Substitutions in an antibody against a GIY-YIG domain protein

A tyrosine where a loop meets a helix, with charged residues nearby, marks this site on a GIY-YIG domain-containing protein from Nitrosopumilales. The binder is an antibody Fv. All structures and changes in binding described here come from computation, not experiment.

Target: MPNNEWSEWFDFNQELLSKIPQVPGVYMMHKNMKILFIGCSENIKKSIDEDKSKECISKASRFRYKEDEYYEKSKNELIENYKKRHEGNFPECMK

Starting design: VH: QVQLQQPGTDLVKPGASVKLSCKASGYTSTNLYLHWVKQRPGQGLEWIGNILPRSGRTNQNEKFKNKATLTVDKSSSTAYMHLSSLTSEDSAVYYCAITEEKVLYWGQGTTLTVSS VL: DIVMTQSQKFMSTSVGDRVSVTCKASQNIGKSVAWYQQKPGQSPKALIYSASSRASGVPDRFTGSGSGTDFTLTISDVQSEDLTEYFCEQNYERPQTFGGGTKLEIK

A model of the two together, with the target as the first chain:
């Protein structure tokens, strides 16, 4: 099955966090449908666990992820797409 | 640490096909991409493609899409690369490698000689 | 495809010297660079990942630096066993590509 599809948007609860695969990829966090943070790493389970408690990112209510071997490029594309729709601004937690 | 076992040499005739193997020994996560790389004498390294064992999904260099086919047998922890329509340009050392933390850990390579 | 250029195919150095091997990417690739050492008749050995992180077991005299388009592998206090070939790899996008290699020779 394709591993390059986005997951559903999940709430930050322990059951859903435990299901995050330990794979390379990209992830996003939002609050009220506003993307606050776009991240990537070699192990998205670890990175989401670490990032969810950071001061700004902790405001987010939901997250989603996508496995992606070329995640640095994918993150850059996601950021550029965000900036195109938001007058050149980065997501709130990425300043 | 994972060790990758490849046959040391293979000799084949032009026009034939060959199936190169790469067996992982020790622990191997099915979430680690397995890559194939070509090296000709005096030339650089060329990435052929990779395969993710848990899904069988491949990423392939377009240069090799009509030359190489990548598969994996999870039950035997063995990856395969099938090379078709062999010519002298296919004579090379072929490495398999596993990505861990965005760096490749290489097998010892198979020296393929295509000779009439 | 992203081209990785190692402009020096050969570099002369002496044991005890400090030498820098360079690699230039044809576009910005962040830190998505690895470095390898290859001795004659052997498979490549991982040295550096993510531009600056040493792989396990690699001596401290090997350091990596750079981001964007310009990357450097620096060997301080060169040893005789270091007089071999080095190449960079980008893993930013498919297809992954390698530099042409730089061979360190005795001066």
């Amino acid at each position: 099955m394709p591993n390059n599809e986005w997951s559903e948007w999940f709430d930050f609860n322990q059951e859903l966090l435990s299901k995050i695969p330990q794979v390379p990829g990209v992830y996003m966090m939002h609050k009220n449908m506003k993307i606050l943070f776009i991240g990537c790493s070699e192990n998205i389970k670890k990175s989401i666990d670490e990032d969810k408690s950071k001061e700004c990112i902790s405001k987010a209510s939901r997250f989603r992820y996508k496995e992606d071997e070329y995640y640095e490029k994918s993150k850059n594309e996601l950021i550029e797409n965000y900036k195109k729709r938001h007058e050149g601004n980065f997501p709130e937690c990425m300043k | 640490q994972v060790q990758l076992q490849q046959p040391g040499t293979d000799l084949v005739k032009p026009g034939a096909s060959v199936k190169l193997s790469c067996k992982a020994s020790g622990y191997t996560s099915t979430n680690l991409y397995l890559h194939w790389v070509k090296q000709r004498p005096g030339q650089g390294l060329e990435w052929i493609g990779n395969i993710l064992p848990r899904s069988g999904r491949t990423n392939q260099n377009e240069k090799f899409k009509n030359k190489a086919t990548l598969t994996v047998d999870k039950s035997s922890s063995t990856a395969y690369m099938h090379l078709s329509s062999l010519t002298s340009e296919d004579s090379a050392v072929y490495y398999c490698a596993i990505t861990e933390e965005k760096v490749l850990y290489w097998g010892q390579g198979t020296t393929l000689t295509v000779s009439s | 495809d992203i081209v990785m250029t190692q402009s020096q195919k050969f570099m002369s150095t002496s044991v005890g010297d400090r030498v820098s091997v360079t690699c230039k990417a044809s576009q910005n690739i962040g830190k998505s660079v690895a470095w390898y050492q290859q001795k004659p008749g052997q498979s490549p050995k991982a040295l550096i990942y993510s531009a600056s992180s040493r792989a396990s077991g690699v001596p401290d005299r090997f350091t990596g630096s750079g981001s964007g388009t310009d990357f450097t592998l620096t060997i301080s206090d060169v040893q005789s066993e270091d007089l071999t070939e080095y190449f960079c790899e980008q893993n930013y996008e498919r297809p992954q590509t390698f530099g042409g290699g730089t061979k360190l020779e005795i001066k």

Numbering runs sequentially along each chain. Binder residues are marked heavy or light, and all others belong to the target. Each round modifies the running best and is compared with it.

1. What follows from Q to H at light position 96, in CDR-L3? The substitution is predicted to improve binding and is carried forward. Like glutamine, histidine hydrogen-bonds to Y70 and packs against it, but its flat ring may fit the tyrosine better. The gain comes although heavy N31 leaves V23, and heavy Y33 and heavy S55 lose their hydrogen bonds to E67 and N3.

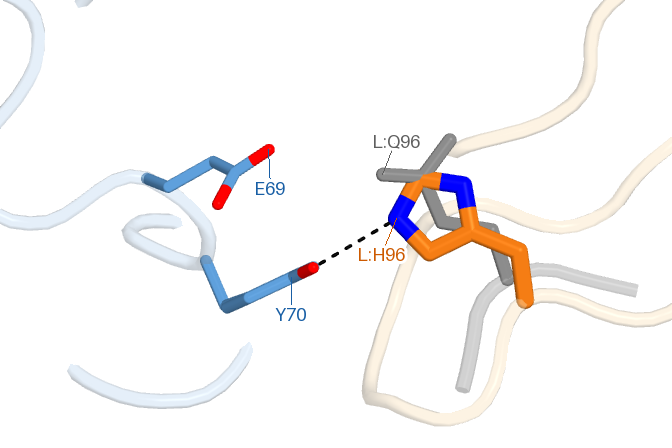
Q to H at light position 96 near E69 and Y70, with the old side chain gray, the new one orange and target residues blue. Dashes in these pictures mark polar contacts in a single prediction; the discussion ignores those that don't recur across predictions.

2. How does N to Y at light position 91, also in CDR-L3, fare? It is inferior by the score and is dropped. Either residue only grazes Y70, so the larger ring adds no useful contact. It may crowd its own loop, though the contacts do not show the cause.

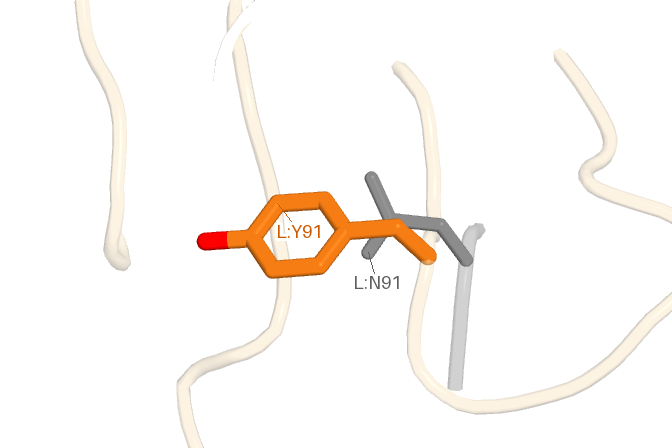
N to Y at light position 91, with no target residue near enough to draw.

3. What about R to Y at heavy position 54, in CDR-H2, with Y to R at light position 92, in CDR-L3? The pair is expected to hurt greatly and is discarded. In the running best, heavy R54 forms a salt bridge with E67, while light Y92 lies against E72 and K73 and hydrogen-bonds to N76. The variant cannot be placed reliably on the target, and this round cannot divide the blame.

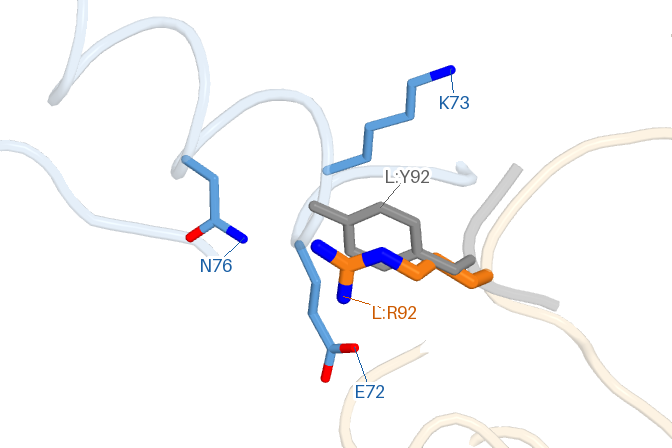
Y to R at light position 92, beside E72, K73 and N76.

4. Does I to N at light position 29, in CDR-L1, matter? It proves superior by the score and joins the running best. Both residues make only glancing contact with E72, which leaves the gain unexplained. An effect on the shape of the loop is possible.

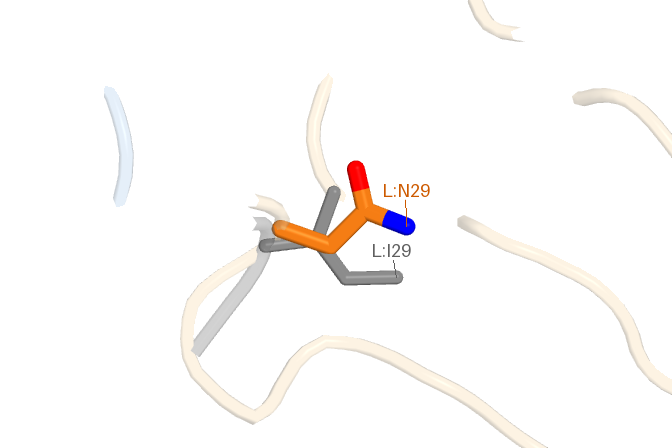
I to N at light position 29, with no target residue in drawing range.

5. What does K in place of Y at heavy position 33, in CDR-H1, do? It is predicted to impair binding, so tyrosine stays. Lysine packs against E69 as tyrosine does, but forms no salt bridge despite its opposite charge, and heavy N59 loses its hydrogen bond to E69. The rigid ring may hold the glutamate in place better than a flexible chain can.

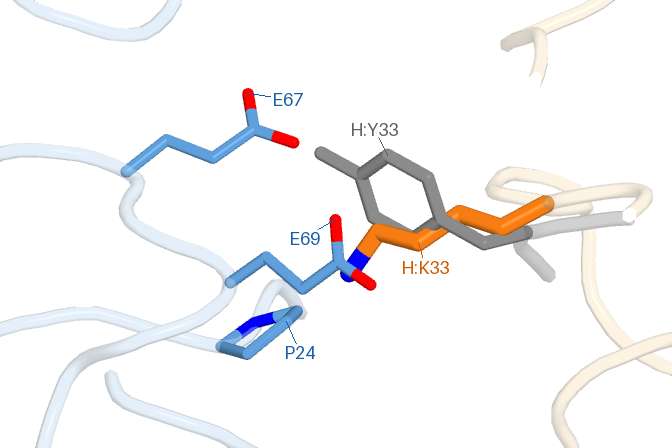
Y to K at heavy position 33, with P24, E67 and E69.

6. How does the design respond to R to Y at light position 94, in CDR-L3? It becomes far inferior by the score, and the substitution is rejected. Arginine rests against Y70, whereas the tyrosine variant yields no dependable model of the complex. A broad aromatic ring may not fit here.

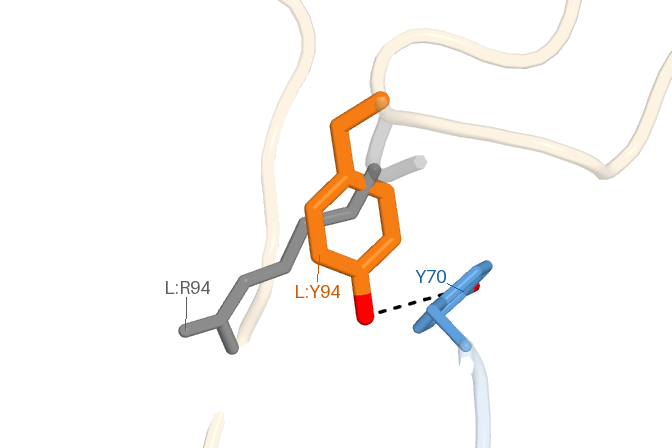
R to Y at light position 94, next to Y70.

7. What comes of N to M at heavy position 50, in CDR-H2, with S to T at light position 32, in CDR-L1? Together they are predicted to impair binding severely, and neither is kept. Methionine trades the asparagine's hydrogen bond to E69 for packing on Y70. Threonine touches E72 but lacks the serine's side-chain and backbone hydrogen bonding to it. The antibody shifts, and heavy N59 also lets go of E69. Leaving these glutamates short of polar partners is probably costly, though either substitution could be responsible.

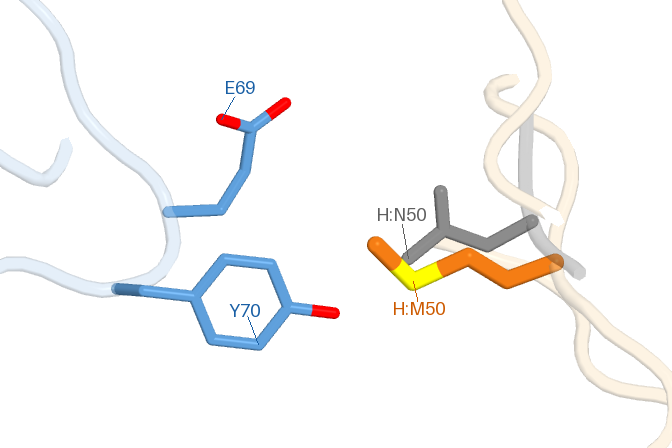
N to M at heavy position 50, with E69 and Y70.

8. What is the effect of K to S at light position 31, in CDR-L1? The design is about level by the score, and the running best stands. The hydrogen bond to E72 involves backbone and survives the swap, suggesting that the lysine's charge contributes little.

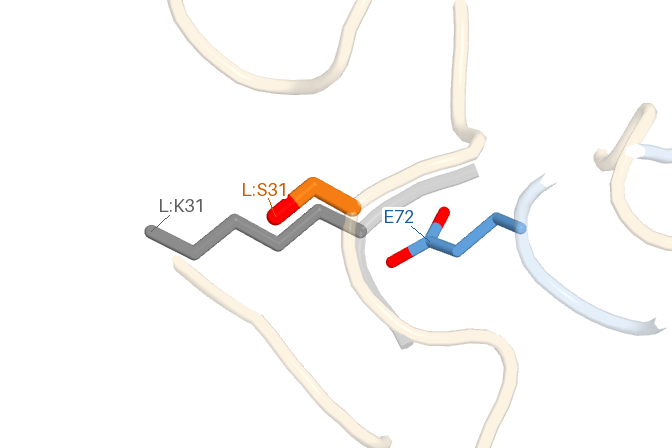
K to S at light position 31, near E72.

9. And S to D at light position 32? This is expected to hurt badly and is set aside. Aspartate replaces the serine's hydrogen bonding with a negative charge pressed against E72, which likely repels it. Light K31 also loses its backbone bond to E72, and heavy K102 loses contact with E42.

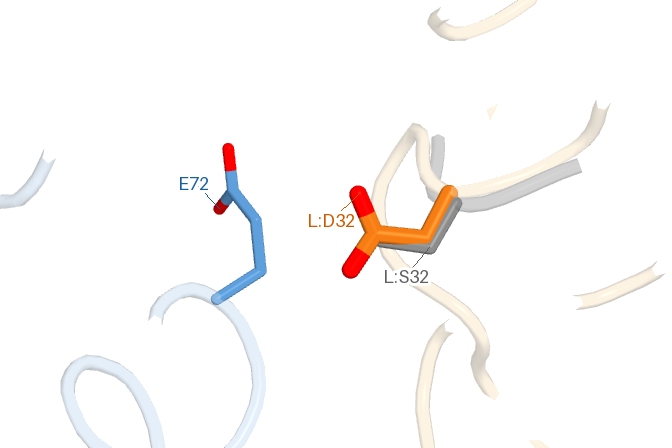
S to D at light position 32, beside E72.

10. What does Y to R at light position 92 do alone? By the score it is far inferior, so tyrosine remains. As in round 3, no trustworthy placement emerges. Tyrosine offers a flat face to E72 and K73 and a hydrogen bond to N76, while arginine would bring positive charge near K73. This substitution could account for the earlier loss, leaving the effect of tyrosine at heavy position 54 unknown.

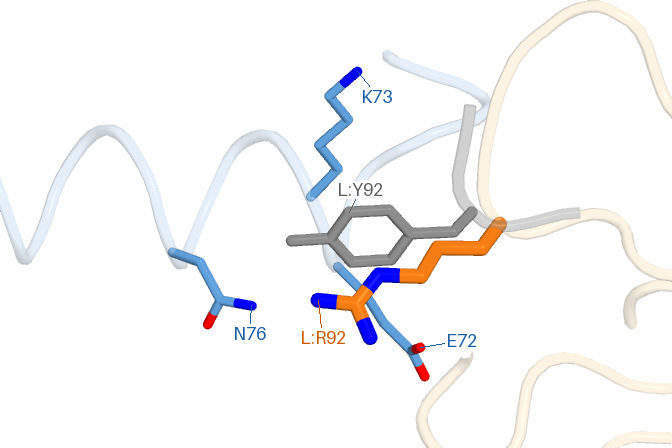
Y to R at light position 92, with E72, K73 and N76.

11. How does G to R at light position 30, in CDR-L1, turn out? It is predicted to impair binding sharply and is not retained. Glycine brushes E72, and arginine merely brushes E72 and N76, with no salt bridge. The backbone bond from light K31 to E72 disappears, as does the contact of heavy K102 with E42. The loop may need glycine's small size or conformational freedom.

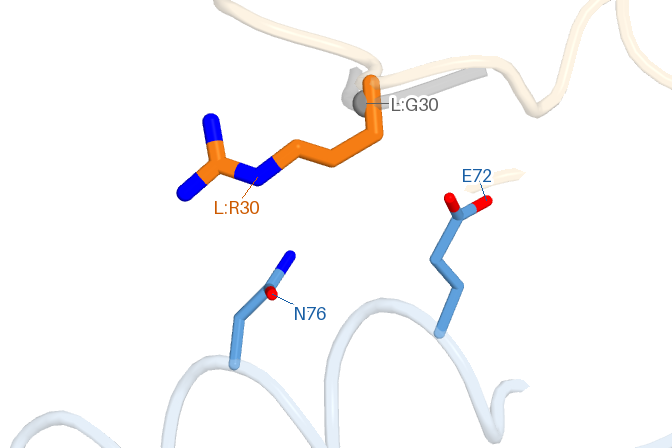
G to R at light position 30, near E72 and N76.

12. What happens with S to G at heavy position 55, in CDR-H2? Predicted binding hardly moves, and serine is kept. It only skims N3 in the running best, so little seems to be lost when glycine makes no lasting contact.

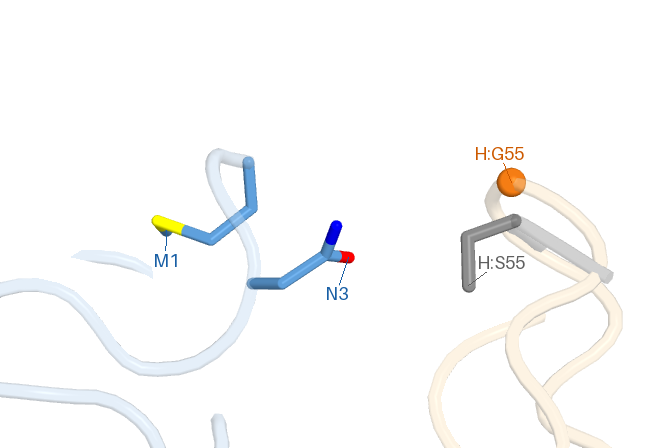
S to G at heavy position 55, with M1 and N3.

13. What results from E to Q at light position 93 with R to P at light position 94, both in CDR-L3? The pair is expected to help and becomes part of the running best. Glutamine packs against K73 where glutamate formed a salt bridge, so that charge pairing appears dispensable. Proline keeps the contact with Y70, and its compact ring may stiffen the loop while fitting where tyrosine may not. Neither substitution can be credited alone.

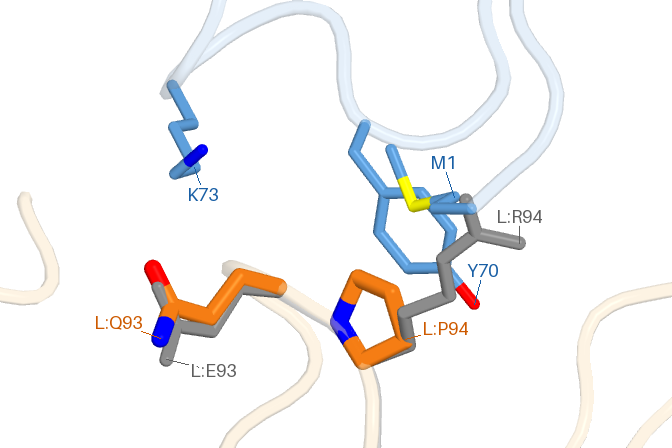
E to Q at light position 93 and R to P at light position 94, with M1, Y70 and K73.

14. Does T to V at heavy position 58, in CDR-H2, make a difference? The designs are roughly tied by the score, so threonine stays. Neither of these similarly shaped residues has a persistent contact with the target.

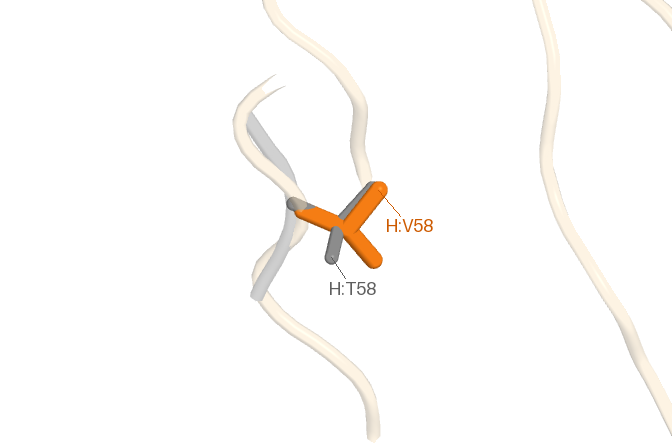
T to V at heavy position 58, with no target residue close enough to show.

15. What if T to V at heavy position 58 accompanies K to S at light position 31? Predicted binding is again much the same, and neither is adopted. Valine remains clear of the target and serine preserves the backbone bond to E72, matching their separate behavior.

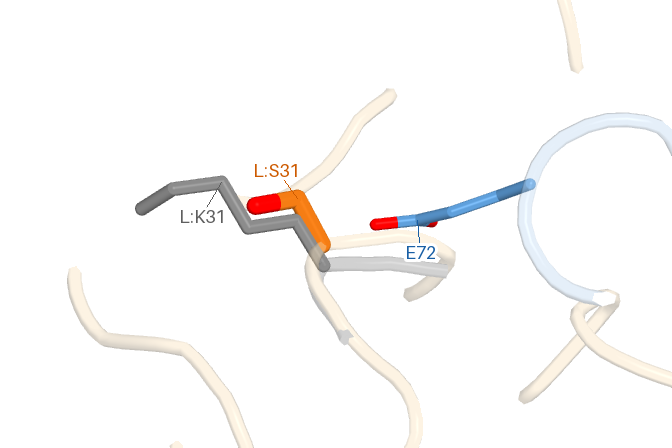
K to S at light position 31, alongside E72.

16. Where does R to E at heavy position 54, with S to N at light position 32, lead? The combination is expected to hurt considerably and is dropped. Charge reversal removes the salt bridge to E67 and leaves no stable contact in its place. Asparagine still hydrogen-bonds to E72, but the backbone bonding at light positions 31 and 32 is gone. Both losses are plausible causes, and the round does not separate them.

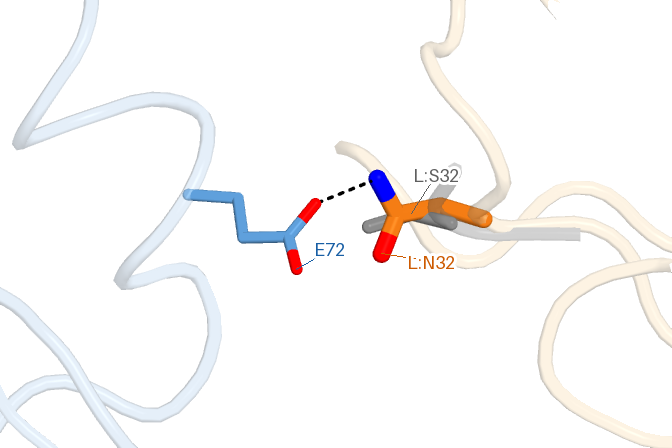
S to N at light position 32, next to E72.

17. How do E to R at heavy position 101, in CDR-H3, and S to T at light position 52, in CDR-L2, perform? They leave predicted binding essentially unchanged and are not carried forward. Arginine just reaches E42, where glutamate had no regular target contact, but forms no salt bridge. Light position 52 stays outside the interface with either residue.

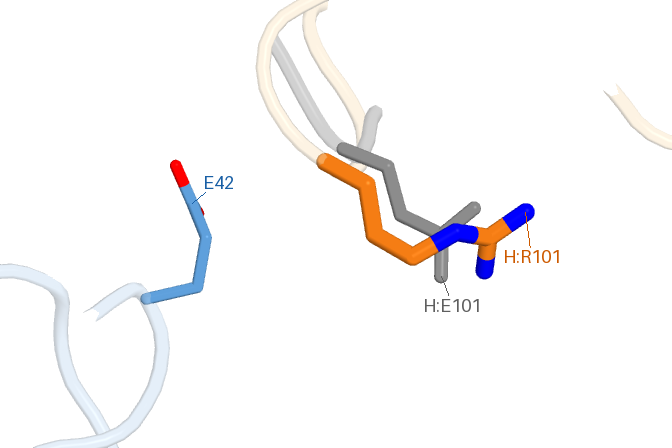
E to R at heavy position 101, near E42.

The best design overall is that of round 13, far superior to the start by the score and with a confidently predicted interface. Its substitutions are all in the light chain: I to N at position 29, E to Q at 93, R to P at 94 and Q to H at 96.

Final design: VH: QVQLQQPGTDLVKPGASVKLSCKASGYTSTNLYLHWVKQRPGQGLEWIGNILPRSGRTNQNEKFKNKATLTVDKSSSTAYMHLSSLTSEDSAVYYCAITEEKVLYWGQGTTLTVSS VL: DIVMTQSQKFMSTSVGDRVSVTCKASQNNGKSVAWYQQKPGQSPKALIYSASSRASGVPDRFTGSGSGTDFTLTISDVQSEDLTEYFCEQNYQPPHTFGGGTKLEIK

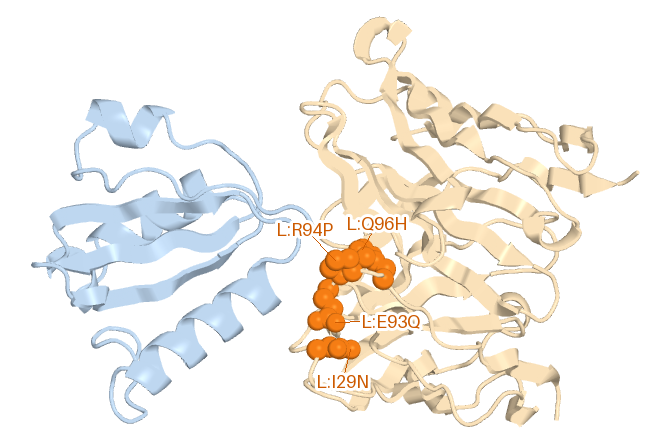
The final complex, with the target pale blue, the binder pale orange and side chains that differ from the start as orange spheres.

The predictions favor a binder that surrounds the stretch from E69 to K73 with rings and neutral hydrogen-bonding groups. Y70 is met by histidine at light 96 and proline at light 94, the latter tested only with glutamine at light 93. Tyrosine at light 92 spans E72, K73 and N76. E72 also favors a small hydrogen-bonding serine at light 32, in a loop with asparagine at 29 and glycine at 30, while light 31 accepts lysine or serine.

On the heavy chain, the favored arrangement holds E69 with tyrosine at 33 and asparagines at 50 and 59, and pairs E67 with arginine at 54. Heavy R57 contacts N3 and N4, and heavy K102 packs against Y71, though neither is varied here.

The predictions argue against negative charge at light 32, tyrosine at light 91 or 94, and disturbing the backbone bonds to E72. They also discourage adding positive charge simply because a glutamate is near, since lysine at heavy 33 and arginine at light 30 or 92 are all expected to hurt.